# Fitting a nanobody to the SMC4 hinge

How does a binder cover a patch of nonpolar side chains while satisfying the charges and exposed backbone around it? That is the problem posed by this site on the hinge domain of structural maintenance of chromosomes protein 4 (SMC4) from Dictyostelium discoideum.

Target sequence: SGIHGRLGDLGAIDQKYDVAISTAAFSQMDNIIVETTAAAEACVELLRKENLGRATFMILENLEYQRQNLGPVQTPNNTPRLFDLIKMKDEKKYATAFFTAVGHTLVADTLDEATKIA

Starting nanobody (VHH): EVQLVESGGGLVQPGRSLTLSCAASGFTLSDDVMGWYRQAPGKQRELVALIIGEVTFYADSVKGRFTISRDNAKNSIYLQMNSLRPEDTALYYCAKIDIYNKDLSPDDRFYWGQGTQVTVSS

All structures and outcomes here come from comparing computed predictions, not from measurement. Numbering is sequential along each chain, not by an antibody scheme.

Initially, the binder's CDR2 residues L50, I52 and F57 cover a patch including target I32, C43, L46, L47 and L52. In CDR3, I99 rests against target I3, A39 and A42. The starting design is the current lead until a step improves on it.

## Step 1: L50→R, F57→W, Y100→L, D107→Q

Together, L50→R, F57→W, Y100→L and D107→Q are expected to reduce affinity greatly. No reliable pose emerges, so only the old contacts offer clues. Arginine puts a charge where binder L50 meets target L46 and L52, and glutamine cannot keep the salt bridge from binder D107 to target K49. No single replacement can be blamed.

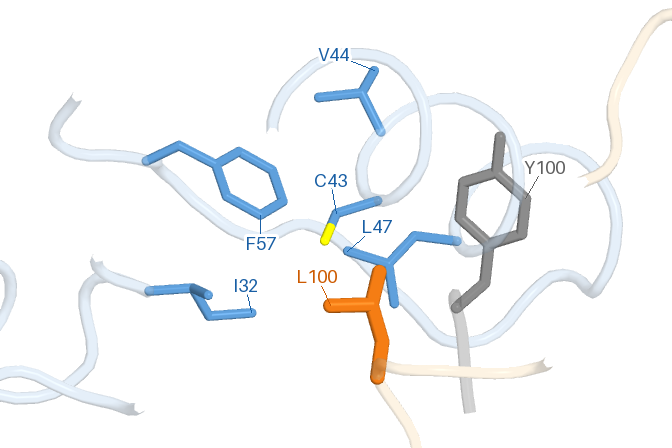
Y100→L, with the old binder overlaid on the new pose, the old side chain gray, the new one orange, and target I32, C43, V44, L47 and F57 blue. Dashes in these pictures mark polar contacts in a single prediction; the text counts only contacts that most of the models share.

## Step 2: V55→T, D103→S

With V55→T and D103→S, predicted binding is essentially unchanged, and the current lead stays. In CDR2, threonine keeps valine's contact with target I32 but loses target R6; their similar shapes may explain the tolerance. CDR3 position 103 has no lasting contact in either form.

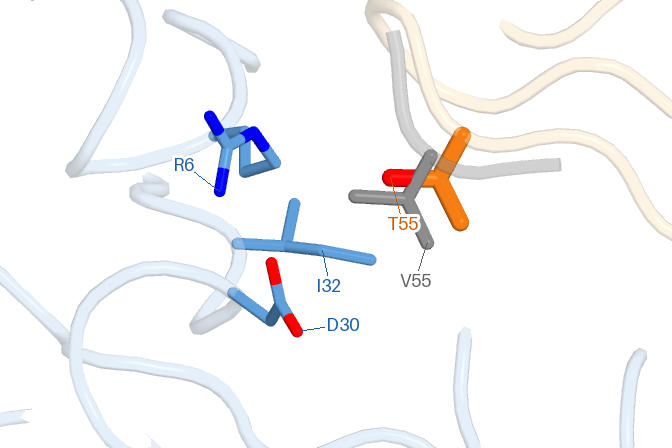
V55→T beside target R6, D30 and I32.

## Step 3: V55→T, I99→S

Pairing V55→T with I99→S is predicted to be harmful. Serine only grazes target I3, A39 and A42, which isoleucine covers. Since V55→T is tolerated in step 2, the likely cause is the loss of nonpolar bulk at binder position 99.

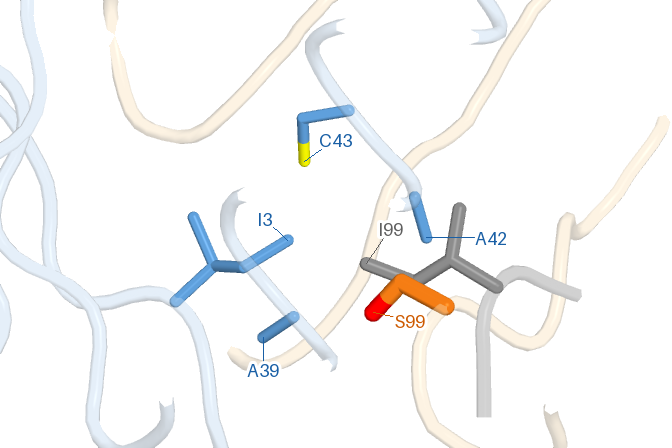
I99→S with target I3, A39, A42 and C43.

## Step 4: D32→E, A59→Y, D103→S

D32→E, A59→Y and D103→S are predicted to be harmless, but bring no gain and are not kept. All are peripheral: E32 in CDR1 just reaches target S1, CDR2 position 59 brushes target L52 before and after, and binder position 103 remains free.

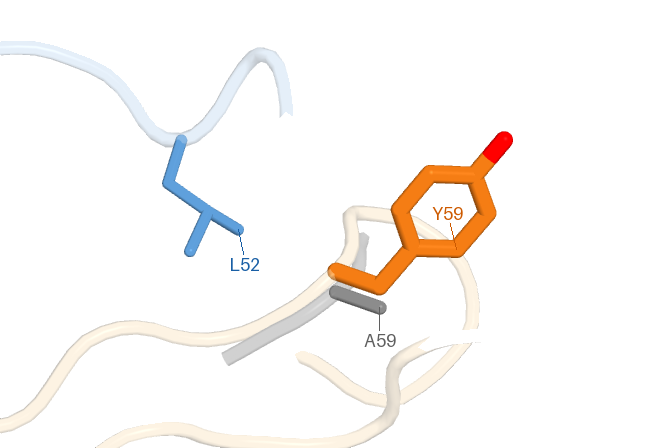
A59→Y next to target L52.

## Step 5: D32→E, I52→L, A59→Y

The combination D32→E, I52→L and A59→Y is expected to enhance affinity and becomes the current lead. Binder L52 retains target C43 but loosens from target I32 and L47. The pose shifts, giving binder E54 a backbone-to-backbone hydrogen bond with target H4 and a salt bridge to target K89.

The other replacements make little difference in step 4, which points to I52→L. Leucine branches farther from the backbone than isoleucine and may let CDR2 settle differently.

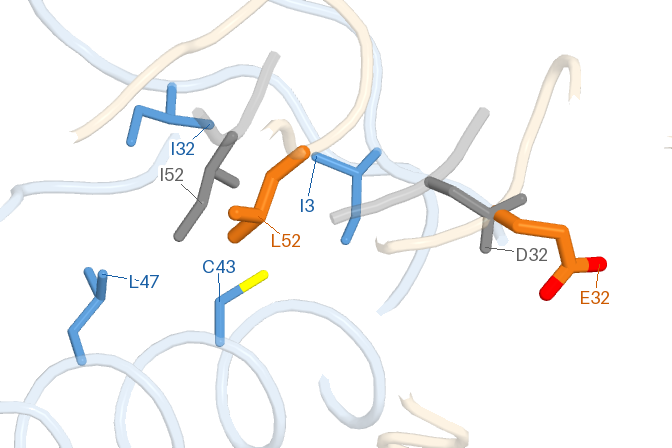
I52→L and D32→E with target I3, I32, C43 and L47.

## Step 6: V55→T, T56→G, D103→S, L104→D

After V55→T, T56→G, D103→S and L104→D, predicted binding is slightly improved, and all are carried forward. Binder T55 leaves target I32 and hydrogen-bonds to target D9 and the backbone of target R6. The other altered positions make no stable contact. The shifted pose may offer the hydroxyl partners it lacks in step 2, although its contribution is not isolated.

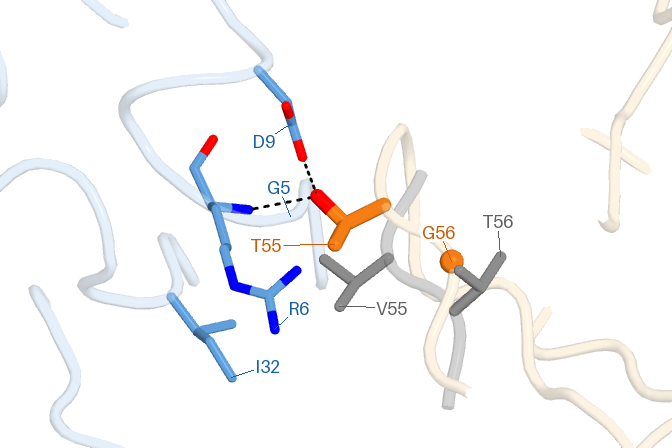
V55→T and T56→G with target G5, R6, D9 and I32.

## Step 7: E32→D, E54→R, Y59→A

E32→D, E54→R and Y59→A leave predicted binding about the same, so the current lead stands. Arginine at binder position 54 loses the backbone bond to target H4 and turns the salt bridge with target K89 into a meeting of like charges. That bridge therefore seems dispensable, though new hydrogen bonds from binder D31 may compensate.

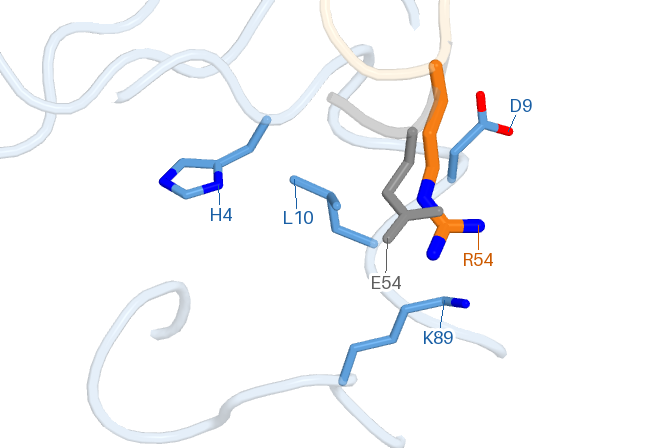
E54→R among target H4, D9, L10 and K89.

## Step 8: L52→T, I99→F, F110→H

The set L52→T, I99→F and F110→H is computed to be highly unfavorable, and the binder cannot be placed reliably. Phenylalanine may be too bulky where binder I99 meets target I3 and A42, while threonine offers less nonpolar surface near target C43. These effects cannot be separated from that of the histidine.

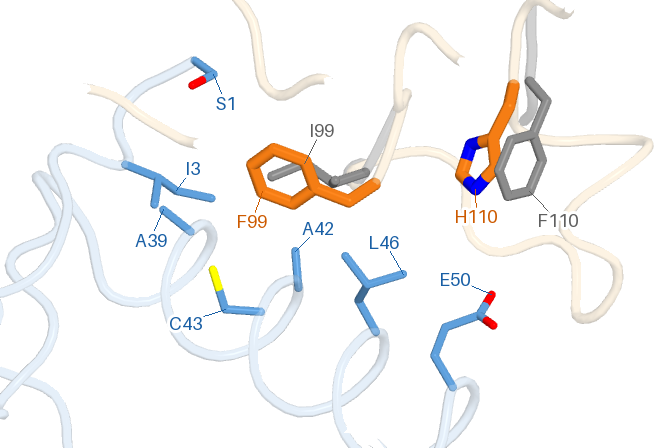
I99→F and F110→H with target I3, A39, A42, C43, L46 and E50.

## Step 9: I99→K, R109→E

I99→K with R109→E is expected to hurt badly. Glutamate removes a positive charge near target K49 but finds no partner. Lysine lies against target A42, C43 and L46, and binder E54 loses its backbone bond to target H4. Burying a charge on that nonpolar surface is the likelier cost, consistent with step 3.

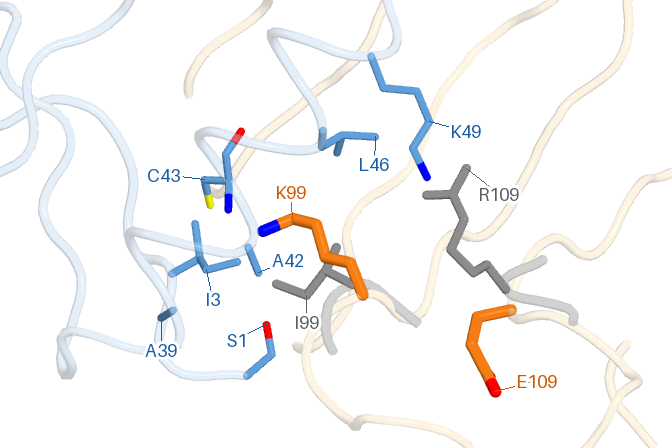
I99→K and R109→E with target I3, A42, C43, L46 and K49.

## Step 10: E32→S, L50→K, E54→R, Y59→N

With E32→S, L50→K, E54→R and Y59→N, predicted binding is sharply reduced, and the pose is uncertain. Step 7 tolerates E54→R and other changes at binder positions 32 and 59, so suspicion falls on L50→K. As in step 1, a cation replaces the leucine covering target L46 and L52.

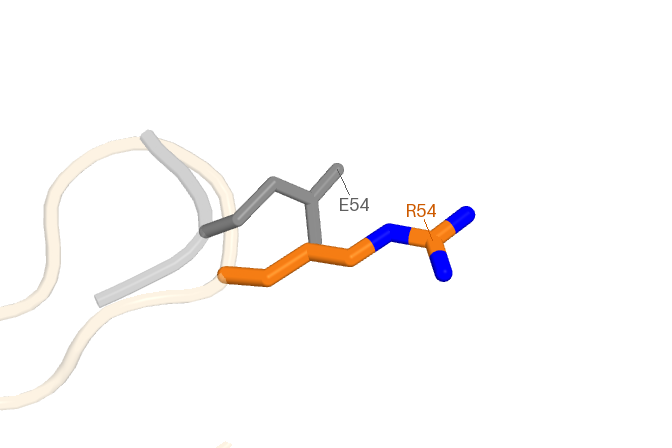
E54→R, with the old binder overlaid on the new pose and no target residue near enough to draw.

## Step 11: G56→P, Y59→A

G56→P and Y59→A are computed to be neutral and are not adopted. Proline skims target R6, where glycine has no steady contact, and alanine keeps a light touch on target L52. Binder position 56 apparently does not need glycine's flexibility.

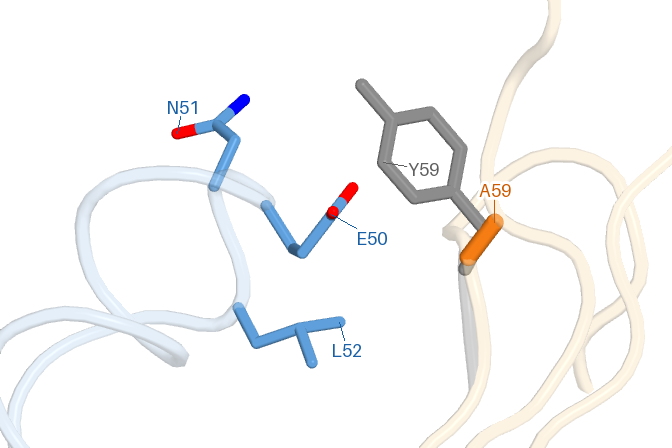
Y59→A beside target E50, N51 and L52.

## Step 12: T55→I, S103→E, R109→F

T55→I, S103→E and R109→F probably reduce predicted affinity. Isoleucine reaches target I32 but cannot make threonine's hydrogen bonds to target R6 and D9. Binder E103 scarcely meets target K49, F109 finds no partner, and framework Y37 loses its hydrogen bond to target E50. The lost polar contacts may together outweigh the new packing.

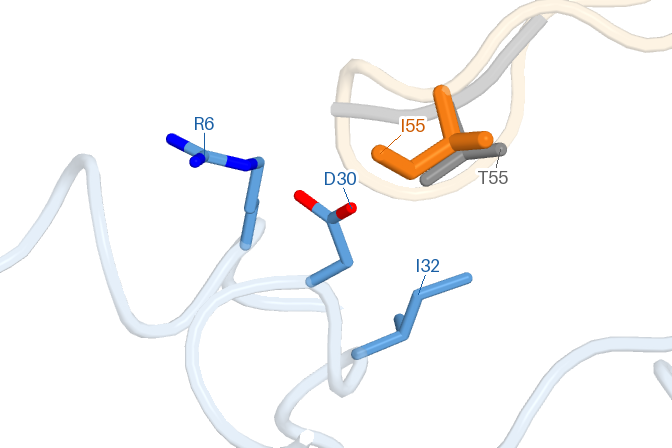
T55→I with target R6, D30 and I32, the old binder overlaid on the new pose.

## Step 13: I97→M, Y100→I

The CDR3 replacements I97→M and Y100→I are computed to be unfavorable. Methionine loses a faint contact with target L46. Isoleucine stays against target S1 and A39 but gives up target A38, A42 and tyrosine's hydrogen bond to the S1 backbone. The pose shifts and binder Y37 leaves target E50, so the cost may be spread across the interface.

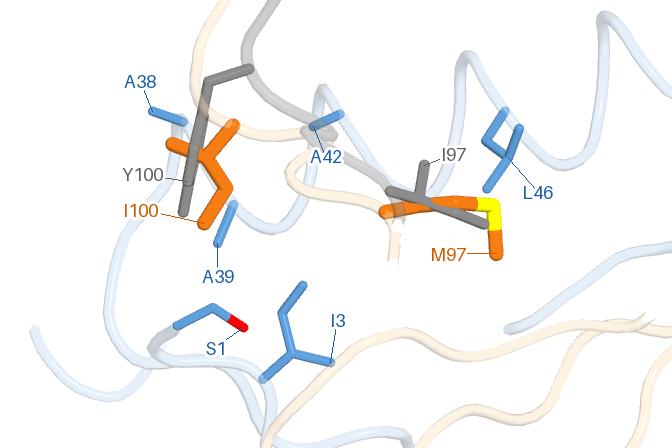
Y100→I and I97→M with target S1, I3, A38, A39, A42 and L46.

## Step 14: L52→Q, E54→Q, Y58→W, I99→Q

L52→Q, E54→Q, Y58→W and I99→Q are predicted to be very harmful, leaving no trustworthy pose. Polar amides replace binder L52 and I99, which both face nonpolar surface around target I3. That mismatch would fit steps 3 and 9, though the other replacements may contribute.

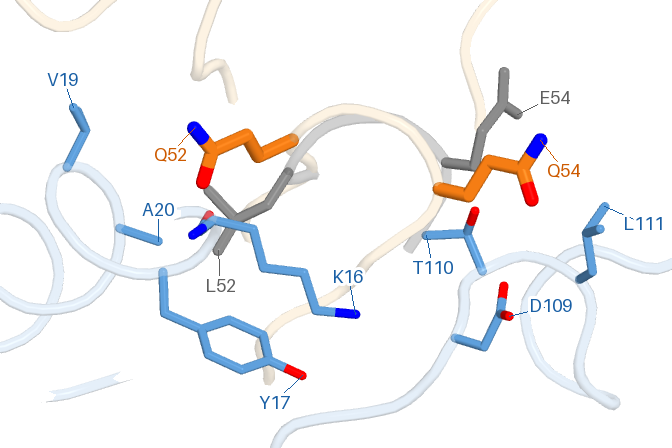
E54→Q and L52→Q with target K16, Y17, V19, A20, D109, T110 and L111, the old binder overlaid on the new pose.

## Step 15: Y59→A, F110→Y

Combining Y59→A and F110→Y is expected to hurt slightly. Binder Y110 gains hydrogen bonds to target K49 and E50, but binder E54 loses its links to target H4, L10 and K89. Y59→A is tolerated in steps 7 and 11, making the new tyrosine the likelier cause. Bonds gained at one edge can cost contacts at another.

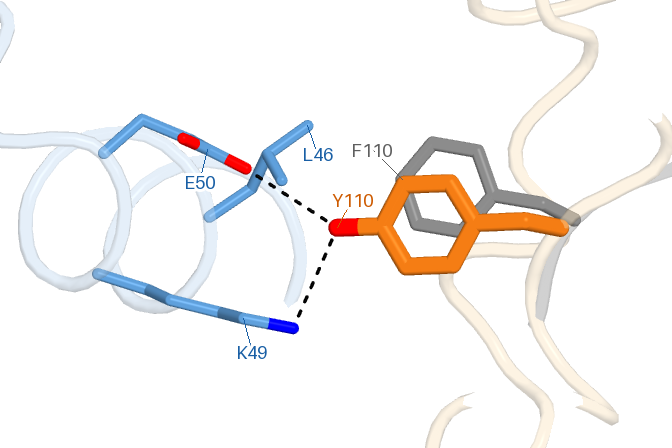
F110→Y with target L46, K49 and E50.

## Step 16: G53→N, F57→I

G53→N and F57→I are expected neither to help nor to hurt, and the current lead remains. Binder N53 hydrogen-bonds to the backbone of target H4 as binder E54 lets go of it. Isoleucine meets target L52 instead of target I32 and L47. Both look like even exchanges within CDR2.

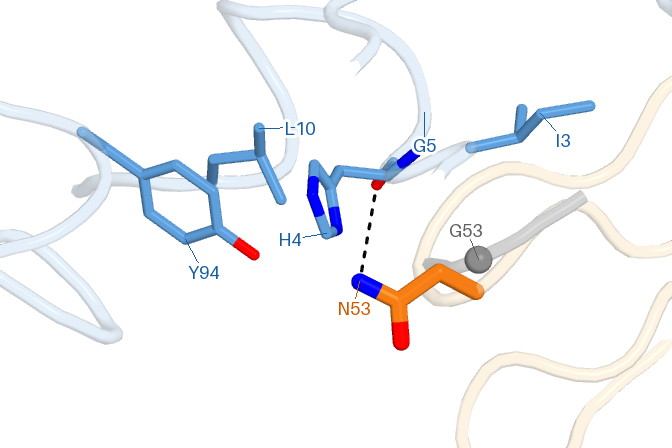
G53→N among target I3, H4, G5, L10 and Y94.

## Step 17: Y100→L, F110→N

With Y100→L and F110→N, predicted binding is improved, and this design becomes the current lead. Leucine keeps only target A38 from tyrosine's contacts, and asparagine drops a marginal contact with target E50. Binder Y37 also releases target E50.

Nonpolar contacts form elsewhere: framework L47 with target L46, binder L50 with target L47, and binder L52 with target I3. Smaller CDR3 side chains may let the center seat more closely, but neither replacement is tested alone.

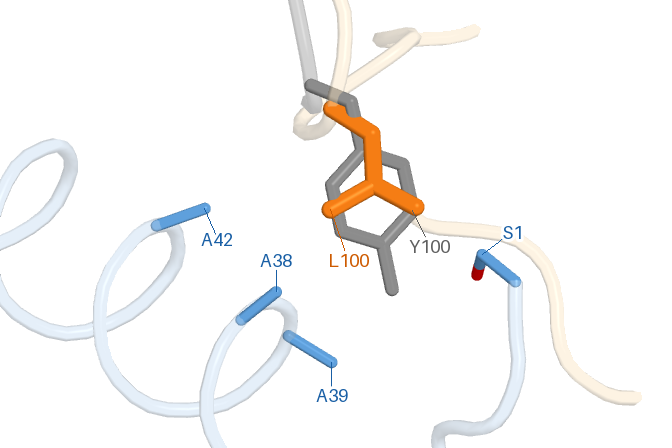
Y100→L with target S1, A38, A39 and A42.

## Step 18: T55→V, Y59→A, L100→Y, D104→L

The reversions T55→V, Y59→A, L100→Y and D104→L leave predicted binding about unchanged and are not kept. Binder Y100 regains its bond to the target S1 backbone, while V55 meets target R6 instead of I32. Binder positions 59 and 104 stay peripheral. Tolerance of tyrosine hints that F110→N matters more in step 17, although the accompanying reversions blur the comparison.

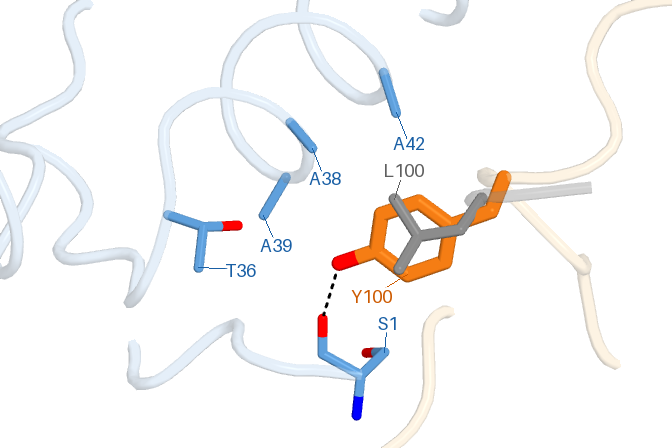
L100→Y with target S1, T36, A38, A39 and A42.

## The final design

The best design comes from step 17: EVQLVESGGGLVQPGRSLTLSCAASGFTLSDEVMGWYRQAPGKQRELVALILGETGFYYDSVKGRFTISRDNAKNSIYLQMNSLRPEDTALYYCAKIDILNKSDSPDDRNYWGQGTQVTVSS

It carries D32→E, I52→L, V55→T, T56→G, A59→Y, Y100→L, D103→S, L104→D and F110→N. Its predicted binding is greatly improved over the start, and its interface is modelled with confidence.

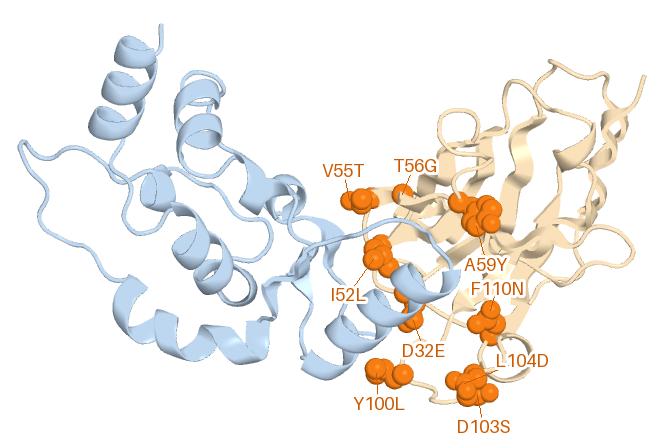
The final complex, with the target pale blue, the binder pale orange and side chains that differ from the start as orange spheres.

## What this target wants from a binder

The predictions favor a nonpolar center. Binder L47, L50, L52, F57 and I97 cover the surface around target C43, L46, L47 and L52, while binder I99 meets target I3 and A42. On the binder, leucine is favored at 50 and 52 and isoleucine at 99. Position 57 accepts phenylalanine or, alongside N53, isoleucine.

The binder's rim is more permissive. Position 54 tolerates either charge, 55 takes threonine or valine, 100 takes leucine or tyrosine, and 32, 56, 59 and 103 can vary. At 110, asparagine appears preferable to an aromatic ring, although that is an inference from combined replacements.

The predictions argue against positive charge at binder position 50, polar side chains at 52, and polar, charged or aromatic ones at 99, each seen only alongside other changes. They favor preserving the nonpolar fit over adding hydrogen bonds or salt bridges around its edge.